A phenylalanine in a surface loop is the most distinctive residue of this site on a predicted Fe-Mo cluster-binding protein of the NifX family, from Sharpea. Beside it lie two helical stretches, rich in small side chains and edged with polar ones. The binder is a nanobody. All structures and binding effects described here come from computation, not from experiment.

Target sequence: MKIAVPFENENVYSDFGSAKQFKVYNIEDQSIKSTQILDTKGIKFGALAVLLNEHDVKLVLLDEVSKGSASALKTNGIQYEEHVTGNCDSCVKEYLSREE

Starting nanobody: QVQLQESGGGLVQAGGSLRLSCTYSGQTSNILLVGWFRQAPGKERETVATIIMEEGFTQYADAVKGRFTISRDNAKDTVYLEMNSLKPEDTAVYYCASFVYVAHGRFEMNWGQGTQVTVSS

Numbering runs sequentially along each chain, not by an antibody scheme. Target residues are always marked as such, and all others belong to the nanobody.

That phenylalanine, target F45, meets framework residue T47 and Q59 of CDR2. T47 also hydrogen-bonds to the backbone of target G42 and K44, while the three CDR loops cover the helices. This nanobody is the first working design, and each new design is compared with the working design of the moment.

What does L32F+R106K do to the starting nanobody?

Prediction: Computed binding goes up. In CDR1, L32 lies against target A72 and T75; the larger F32 keeps both and also reaches target V50. In CDR3, K106 preserves the salt bridge that arginine made with target D56. A ring spanning both helices plausibly explains the gain, though neither mutation is tested alone. This becomes the working design.

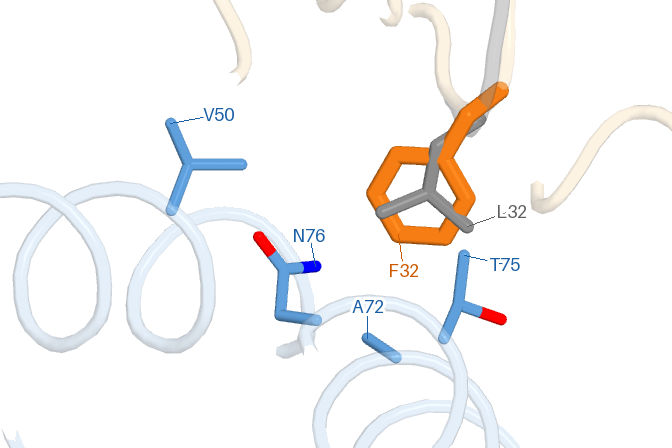
L32F near target V50, A72, T75 and N76, with the old side chain gray, the new one orange and target residues blue. Each close-up shows one of several predicted models, with close polar atoms joined by dashes; the text counts only contacts that most of the models share.

How does F32L+F99Y compare?

Prediction: It is predicted to bind much more weakly, with no reliable placement on the target. F32L undoes the extension toward target V50, while F99Y adds a hydroxyl to a CDR3 ring resting on target A47 and V50. Since the starting nanobody docks with L32, suspicion falls on a polar group entering that nonpolar patch. Neither mutation is kept.

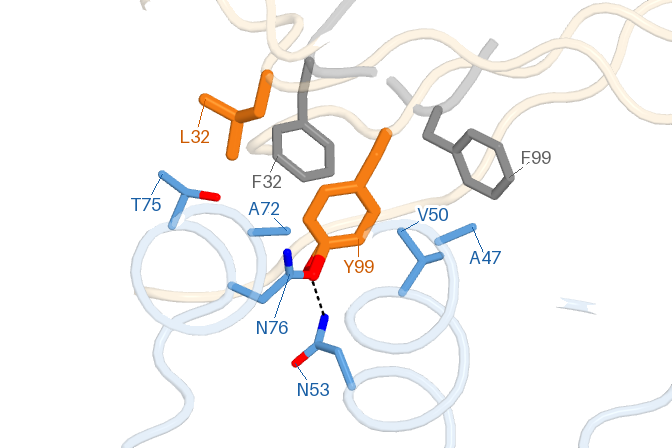
F99Y and F32L beside target A47, V50, A72 and T75.

What follows from I52R+Q59F+F99L?

Prediction: The modelled interface deteriorates sharply, leaving no trustworthy binding arrangement. In CDR2, I52 only grazes target G68, S71 and A72, and arginine brings length and charge there. Phenylalanine cannot reproduce Q59's hydrogen bonds to target S66 and S69, and F99L removes the ring from target A47 and V50. Any of these could be responsible, and all are dropped.

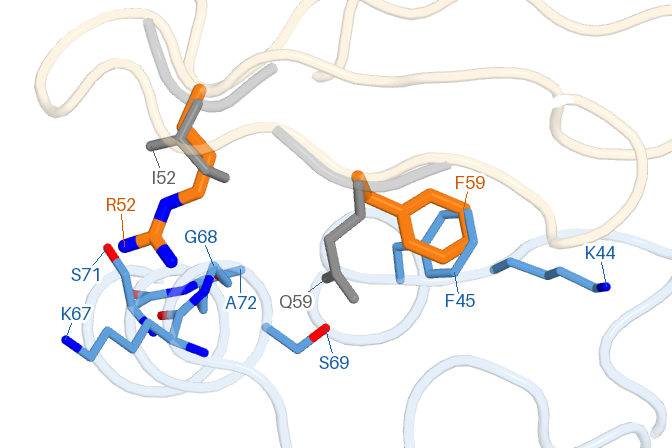
Q59F and I52R, laid onto the earlier design's pose, near target F45, G68, S69 and S71.

Does I52F+F107L help or hurt?

Prediction: It is expected to hurt badly. In the working design, F107 of CDR3 covers target V50, T75 and N76, while I52 sits lightly against the helix bearing target G68. The variant's position is too uncertain to assign contacts. Leucine may cover too little, or a ring at 52 may crowd the helix. The working design stands.

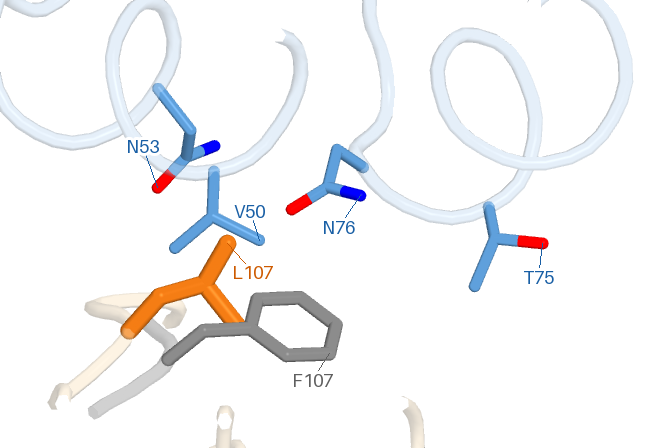
F107L beside target V50, N53, T75 and N76.

What happens in CDR3 with E108P+M109I?

Prediction: The modelled interface improves. E108 has no lasting contact, whereas P108 rests on target V50 and E54. M109 merely brushes target I43, whereas I109 packs against target V50. Proline may stiffen the loop and remove an acid near target E54. F32 also gains target N76, although F107 leaves target V50 and N76, and G105 loses its backbone hydrogen bond to target N53. Both mutations enter the working design.

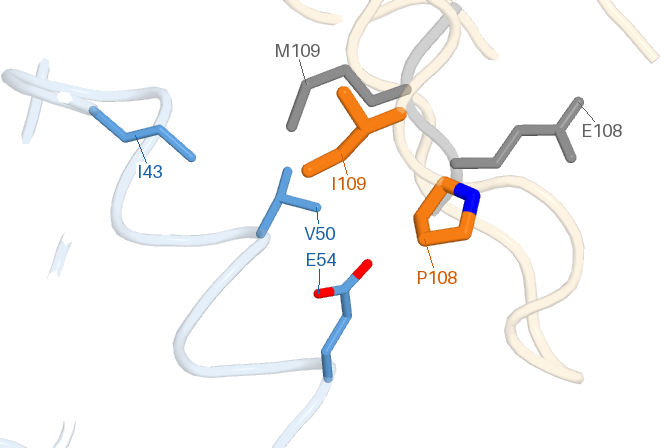
M109I and E108P near target I43, V50 and E54.

How does the nanobody respond to F32P+Y101F?

Prediction: Computed binding falls steeply. F32 touches target V50, A72, T75 and N76, but proline holds none of these steadily. In CDR3, F101 keeps tyrosine's contact with target N76 and adds target T75. The lost ring at 32 therefore seems the likelier cause, and the pair is discarded.

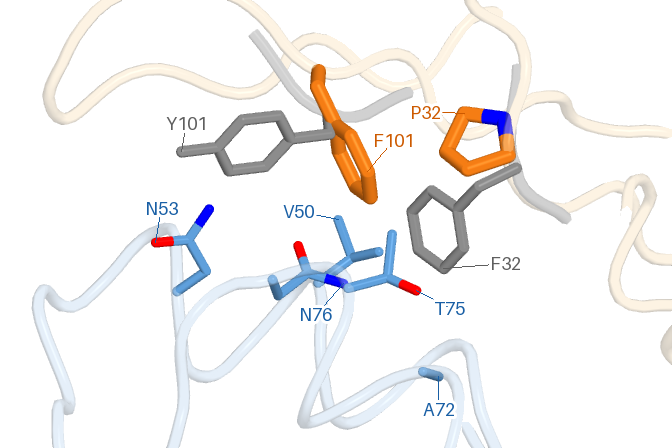
Y101F and F32P near target V50, A72, T75 and N76.

What is the effect of F57P+Y101R+I109A?

Prediction: This design is predicted to bind far more weakly. F57 in CDR2 lies across target K67, G68 and S71, while proline scarcely reaches target G68. A109 loses isoleucine's hold on target V50, and R101 touches target T75 instead of N76. I52 gains target A72 and Q59 bonds to the backbone of target G46, but these apparently cannot offset the lost packing. Nothing carries forward.

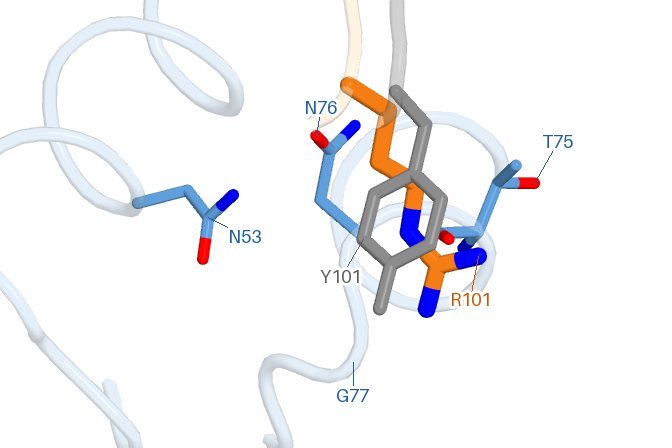
Y101R beside target N53, T75, N76 and G77.

Where does L33F+F99Y lead?

Prediction: The modelled interface deteriorates severely, and no dependable complex emerges. L33 in CDR1 sits on target G46 and A47, next to F99 on target A47 and V50. Enlarging both may overfill a close fit. F99Y has now appeared in two large declines, though never alone. The working design is unchanged.

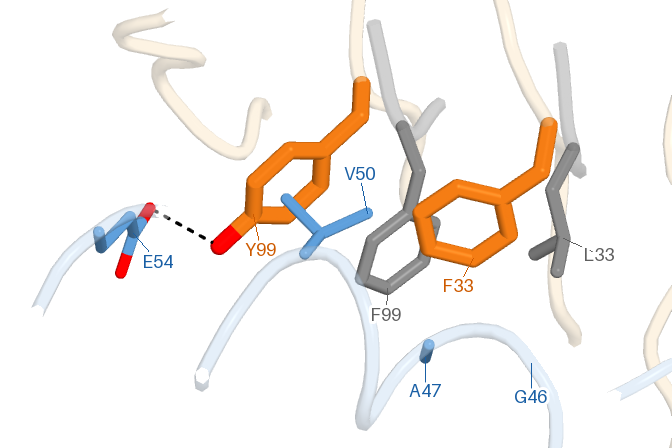
F99Y and L33F near target G46, A47, V50 and E54.

How does F32A+P108F fare?

Prediction: Computed binding drops a long way, and the docking becomes uncertain. Alanine is probably too short to span target V50, A72, T75 and N76 as F32 does. Phenylalanine at 108 replaces a compact, rigid contact on target V50 and E54 with a bulky one. Both mutations are set aside.

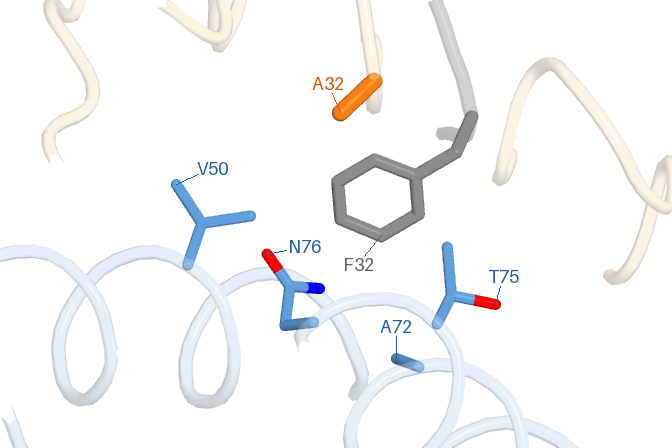
F32A facing target V50, A72, T75 and N76.

What comes of F32Y+L33A+I109V?

Prediction: The combination is expected to hurt greatly, and it yields no credible placement. Tyrosine keeps the ring at 32 but adds a hydroxyl near a partly nonpolar surface. The other mutations shorten the side chains on target G46 and A47 (L33) and target V50 (I109). Thinner packing could explain the decline, so tyrosine cannot be judged separately. None is retained.

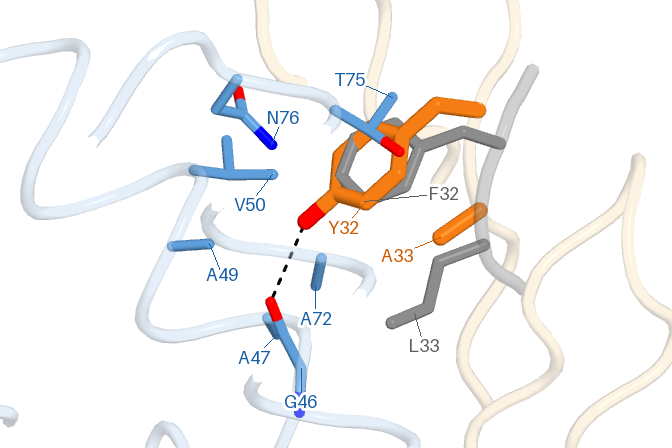
F32Y and L33A near target G46, A47, V50, A72 and T75.

How is binding affected by T50R+F57D+P108L?

Prediction: Much weaker binding is predicted, without a well-defined complex. T50 in CDR2 nestles against target F45, where a long, charged arginine may not fit. Aspartate removes F57's broad face from target K67, G68 and S71, and any attraction to that lysine is apparently insufficient. Leucine gives up proline's constraint beside target V50 and E54. The working design stays.

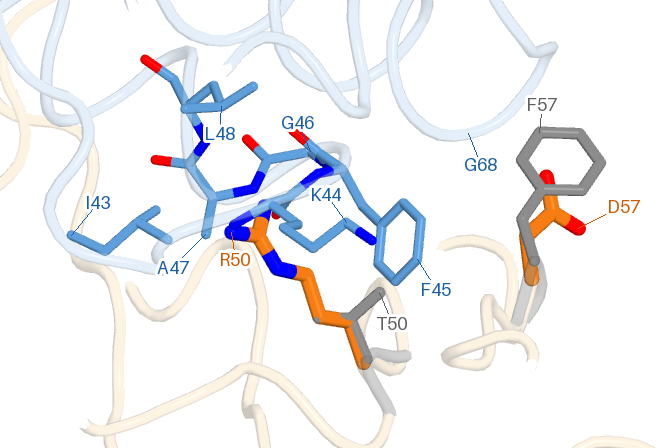
F57D and T50R, laid onto the earlier design's pose, near target K44, F45, G46 and G68.

What if the design carries F57L+Q59S+F99V?

Prediction: Computed binding goes down markedly, and the new contacts cannot be established. All three side chains shrink. Rings vanish from target G68 and from target A47 and V50, while serine may be too short to copy Q59, which touches target F45 and bonds to target S66 and S69. These mutations are left behind.

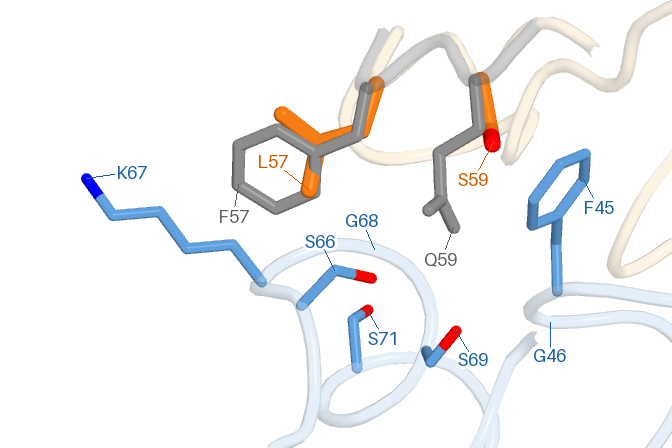
Q59S and F57L, laid onto the earlier design's pose, near target F45, S66, G68 and S69.

What does E55D+P108E change?

Prediction: The modelled interface deteriorates greatly. E55 in CDR2 hydrogen-bonds to target S71, but aspartate, one carbon shorter, makes no stable contact. Restoring E108 forfeits proline's packing on target V50 and E54, and F32 loses target N76. G105 bonds to target N53 again, K106 pairs with target D56 and F107 returns to target V50, yet these evidently do not compensate. The pair is not adopted.

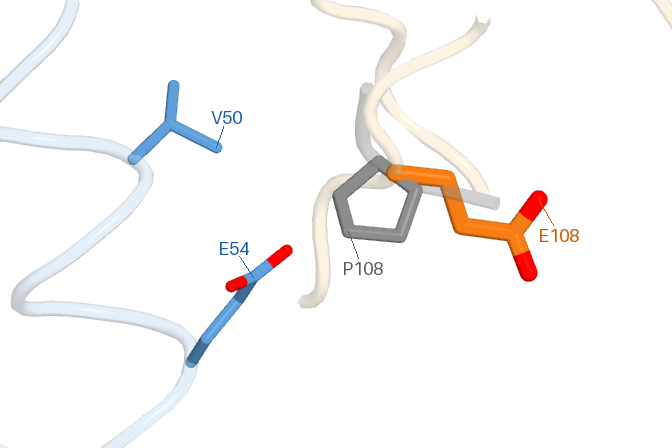
P108E beside target V50 and E54.

How does F32Q+E55H+P108V perform?

Prediction: It is predicted to bind far less tightly, with its orientation unresolved. Glutamine puts a flexible, polar group where F32 covers target V50 and A72. Histidine may miss E55's hydrogen bond to target S71, and valine lacks proline's backbone restraint beside target V50 and E54. Their effects cannot be separated, and none is kept.

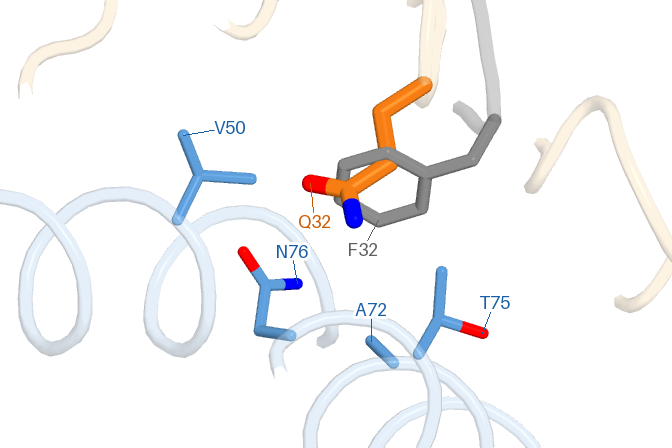
F32Q near target V50, A72, T75 and N76.

What happens in CDR1 with F32L+L33P?

Prediction: The pair is expected to hurt substantially, and the nanobody finds no convincing position. Leucine at 32 offers less surface to target V50, A72, T75 and N76, but the starting design accommodates it. That points toward proline, which may distort the loop and removes leucine from target G46 and A47. The working design remains.

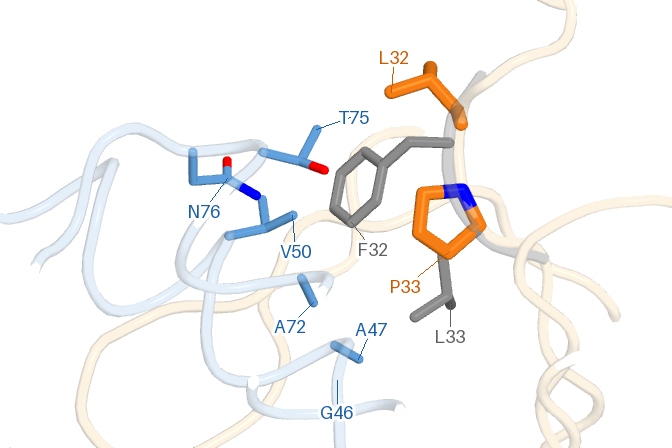
F32L and L33P, laid onto the earlier design's pose, near target G46, A47, V50 and A72.

What results from F32A+P108D?

Prediction: Computed binding declines heavily, with no reliable complex to inspect. Alanine again removes the ring between target V50 and A72. Aspartate replaces proline's packing with a negative charge near target E54, which may repel it. Both mutations are passed over.

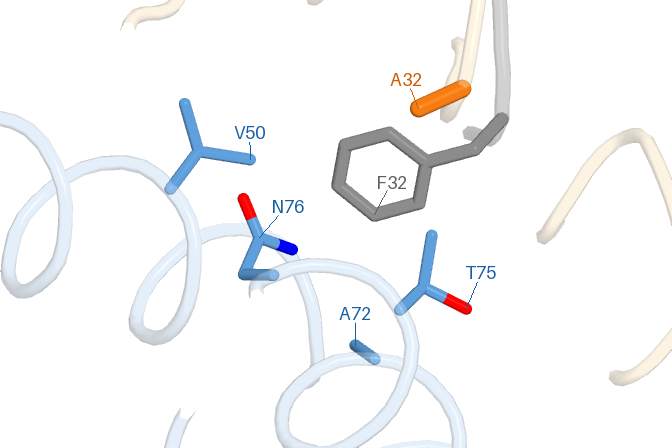
F32A beside target V50, A72, T75 and N76.

What is the outcome of I52S+V102P+A103G?

Prediction: This design is predicted to bind more tightly. In CDR3, V102 has no persistent contact, but P102 settles on target T75 and N76. Position 103 makes no steady contact before or after, though glycine may ease the turn following proline. S52 gives up isoleucine's contact with target G68, and F32 loses target N76. The new proline packing is a plausible but unisolated cause. All three mutations are kept.

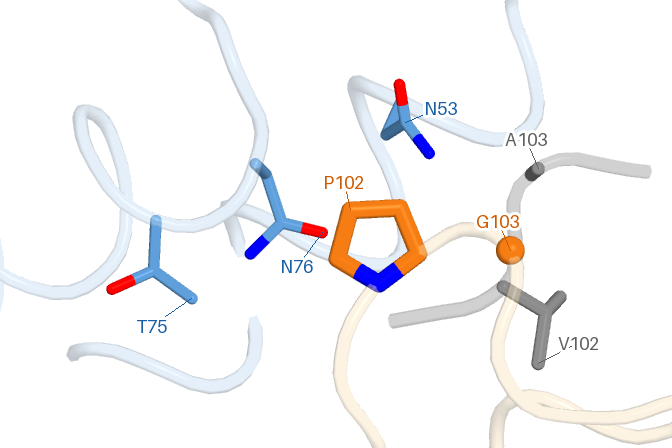
V102P and A103G near target N53, T75 and N76.

This design, L32F+I52S+V102P+A103G+R106K+E108P+M109I, is the best overall. It is predicted to bind much more tightly than the start, and its interface is modelled with confidence.

Final nanobody: QVQLQESGGGLVQAGGSLRLSCTYSGQTSNIFLVGWFRQAPGKERETVATISMEEGFTQYADAVKGRFTISRDNAKDTVYLEMNSLKPEDTAVYYCASFVYPGHGKFPINWGQGTQVTVSS

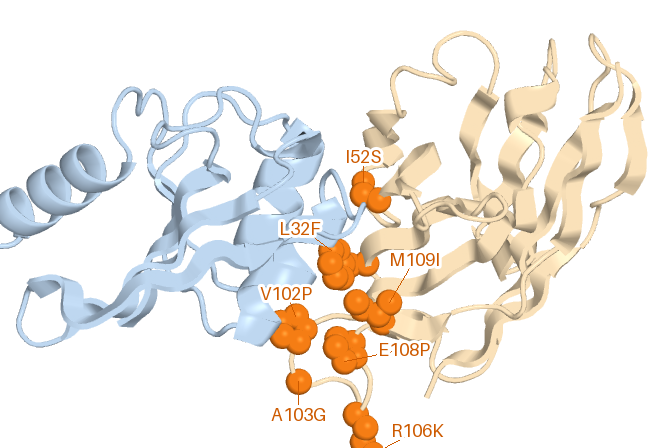
The whole final complex, with the target pale blue, the nanobody pale orange and side chains that differ from the start shown as orange spheres.

What does this target want from a binder? The predictions favor nonpolar coverage of its helices: phenylalanine at 32 across target V50, A72 and T75, phenylalanine at 99 on target A47 and V50, leucine at 33 on target G46 and A47, and isoleucine at 109 on target V50. Phenylalanine at 57 covers target K67, G68 and S71. In CDR3, the favored designs carry proline at 108 by target E54, and the best adds proline at 102, beside Y101 on target T75.

The modelled polar contacts appear to depend on reach, with E55 bonding to target S71 and Q59 to target S66 and S69. T47 and T50 flank target F45, and T47, never varied, bonds to the target loop's backbone. Position 52 can be small.

The predictions disfavor shrinking the rings at 32, 57 and 99, tyrosine at 99, proline at 32, 33 or 57, arginine at 50 or 52, and an acid at 108. Because every mutation is tested in combination, these preferences remain inferences.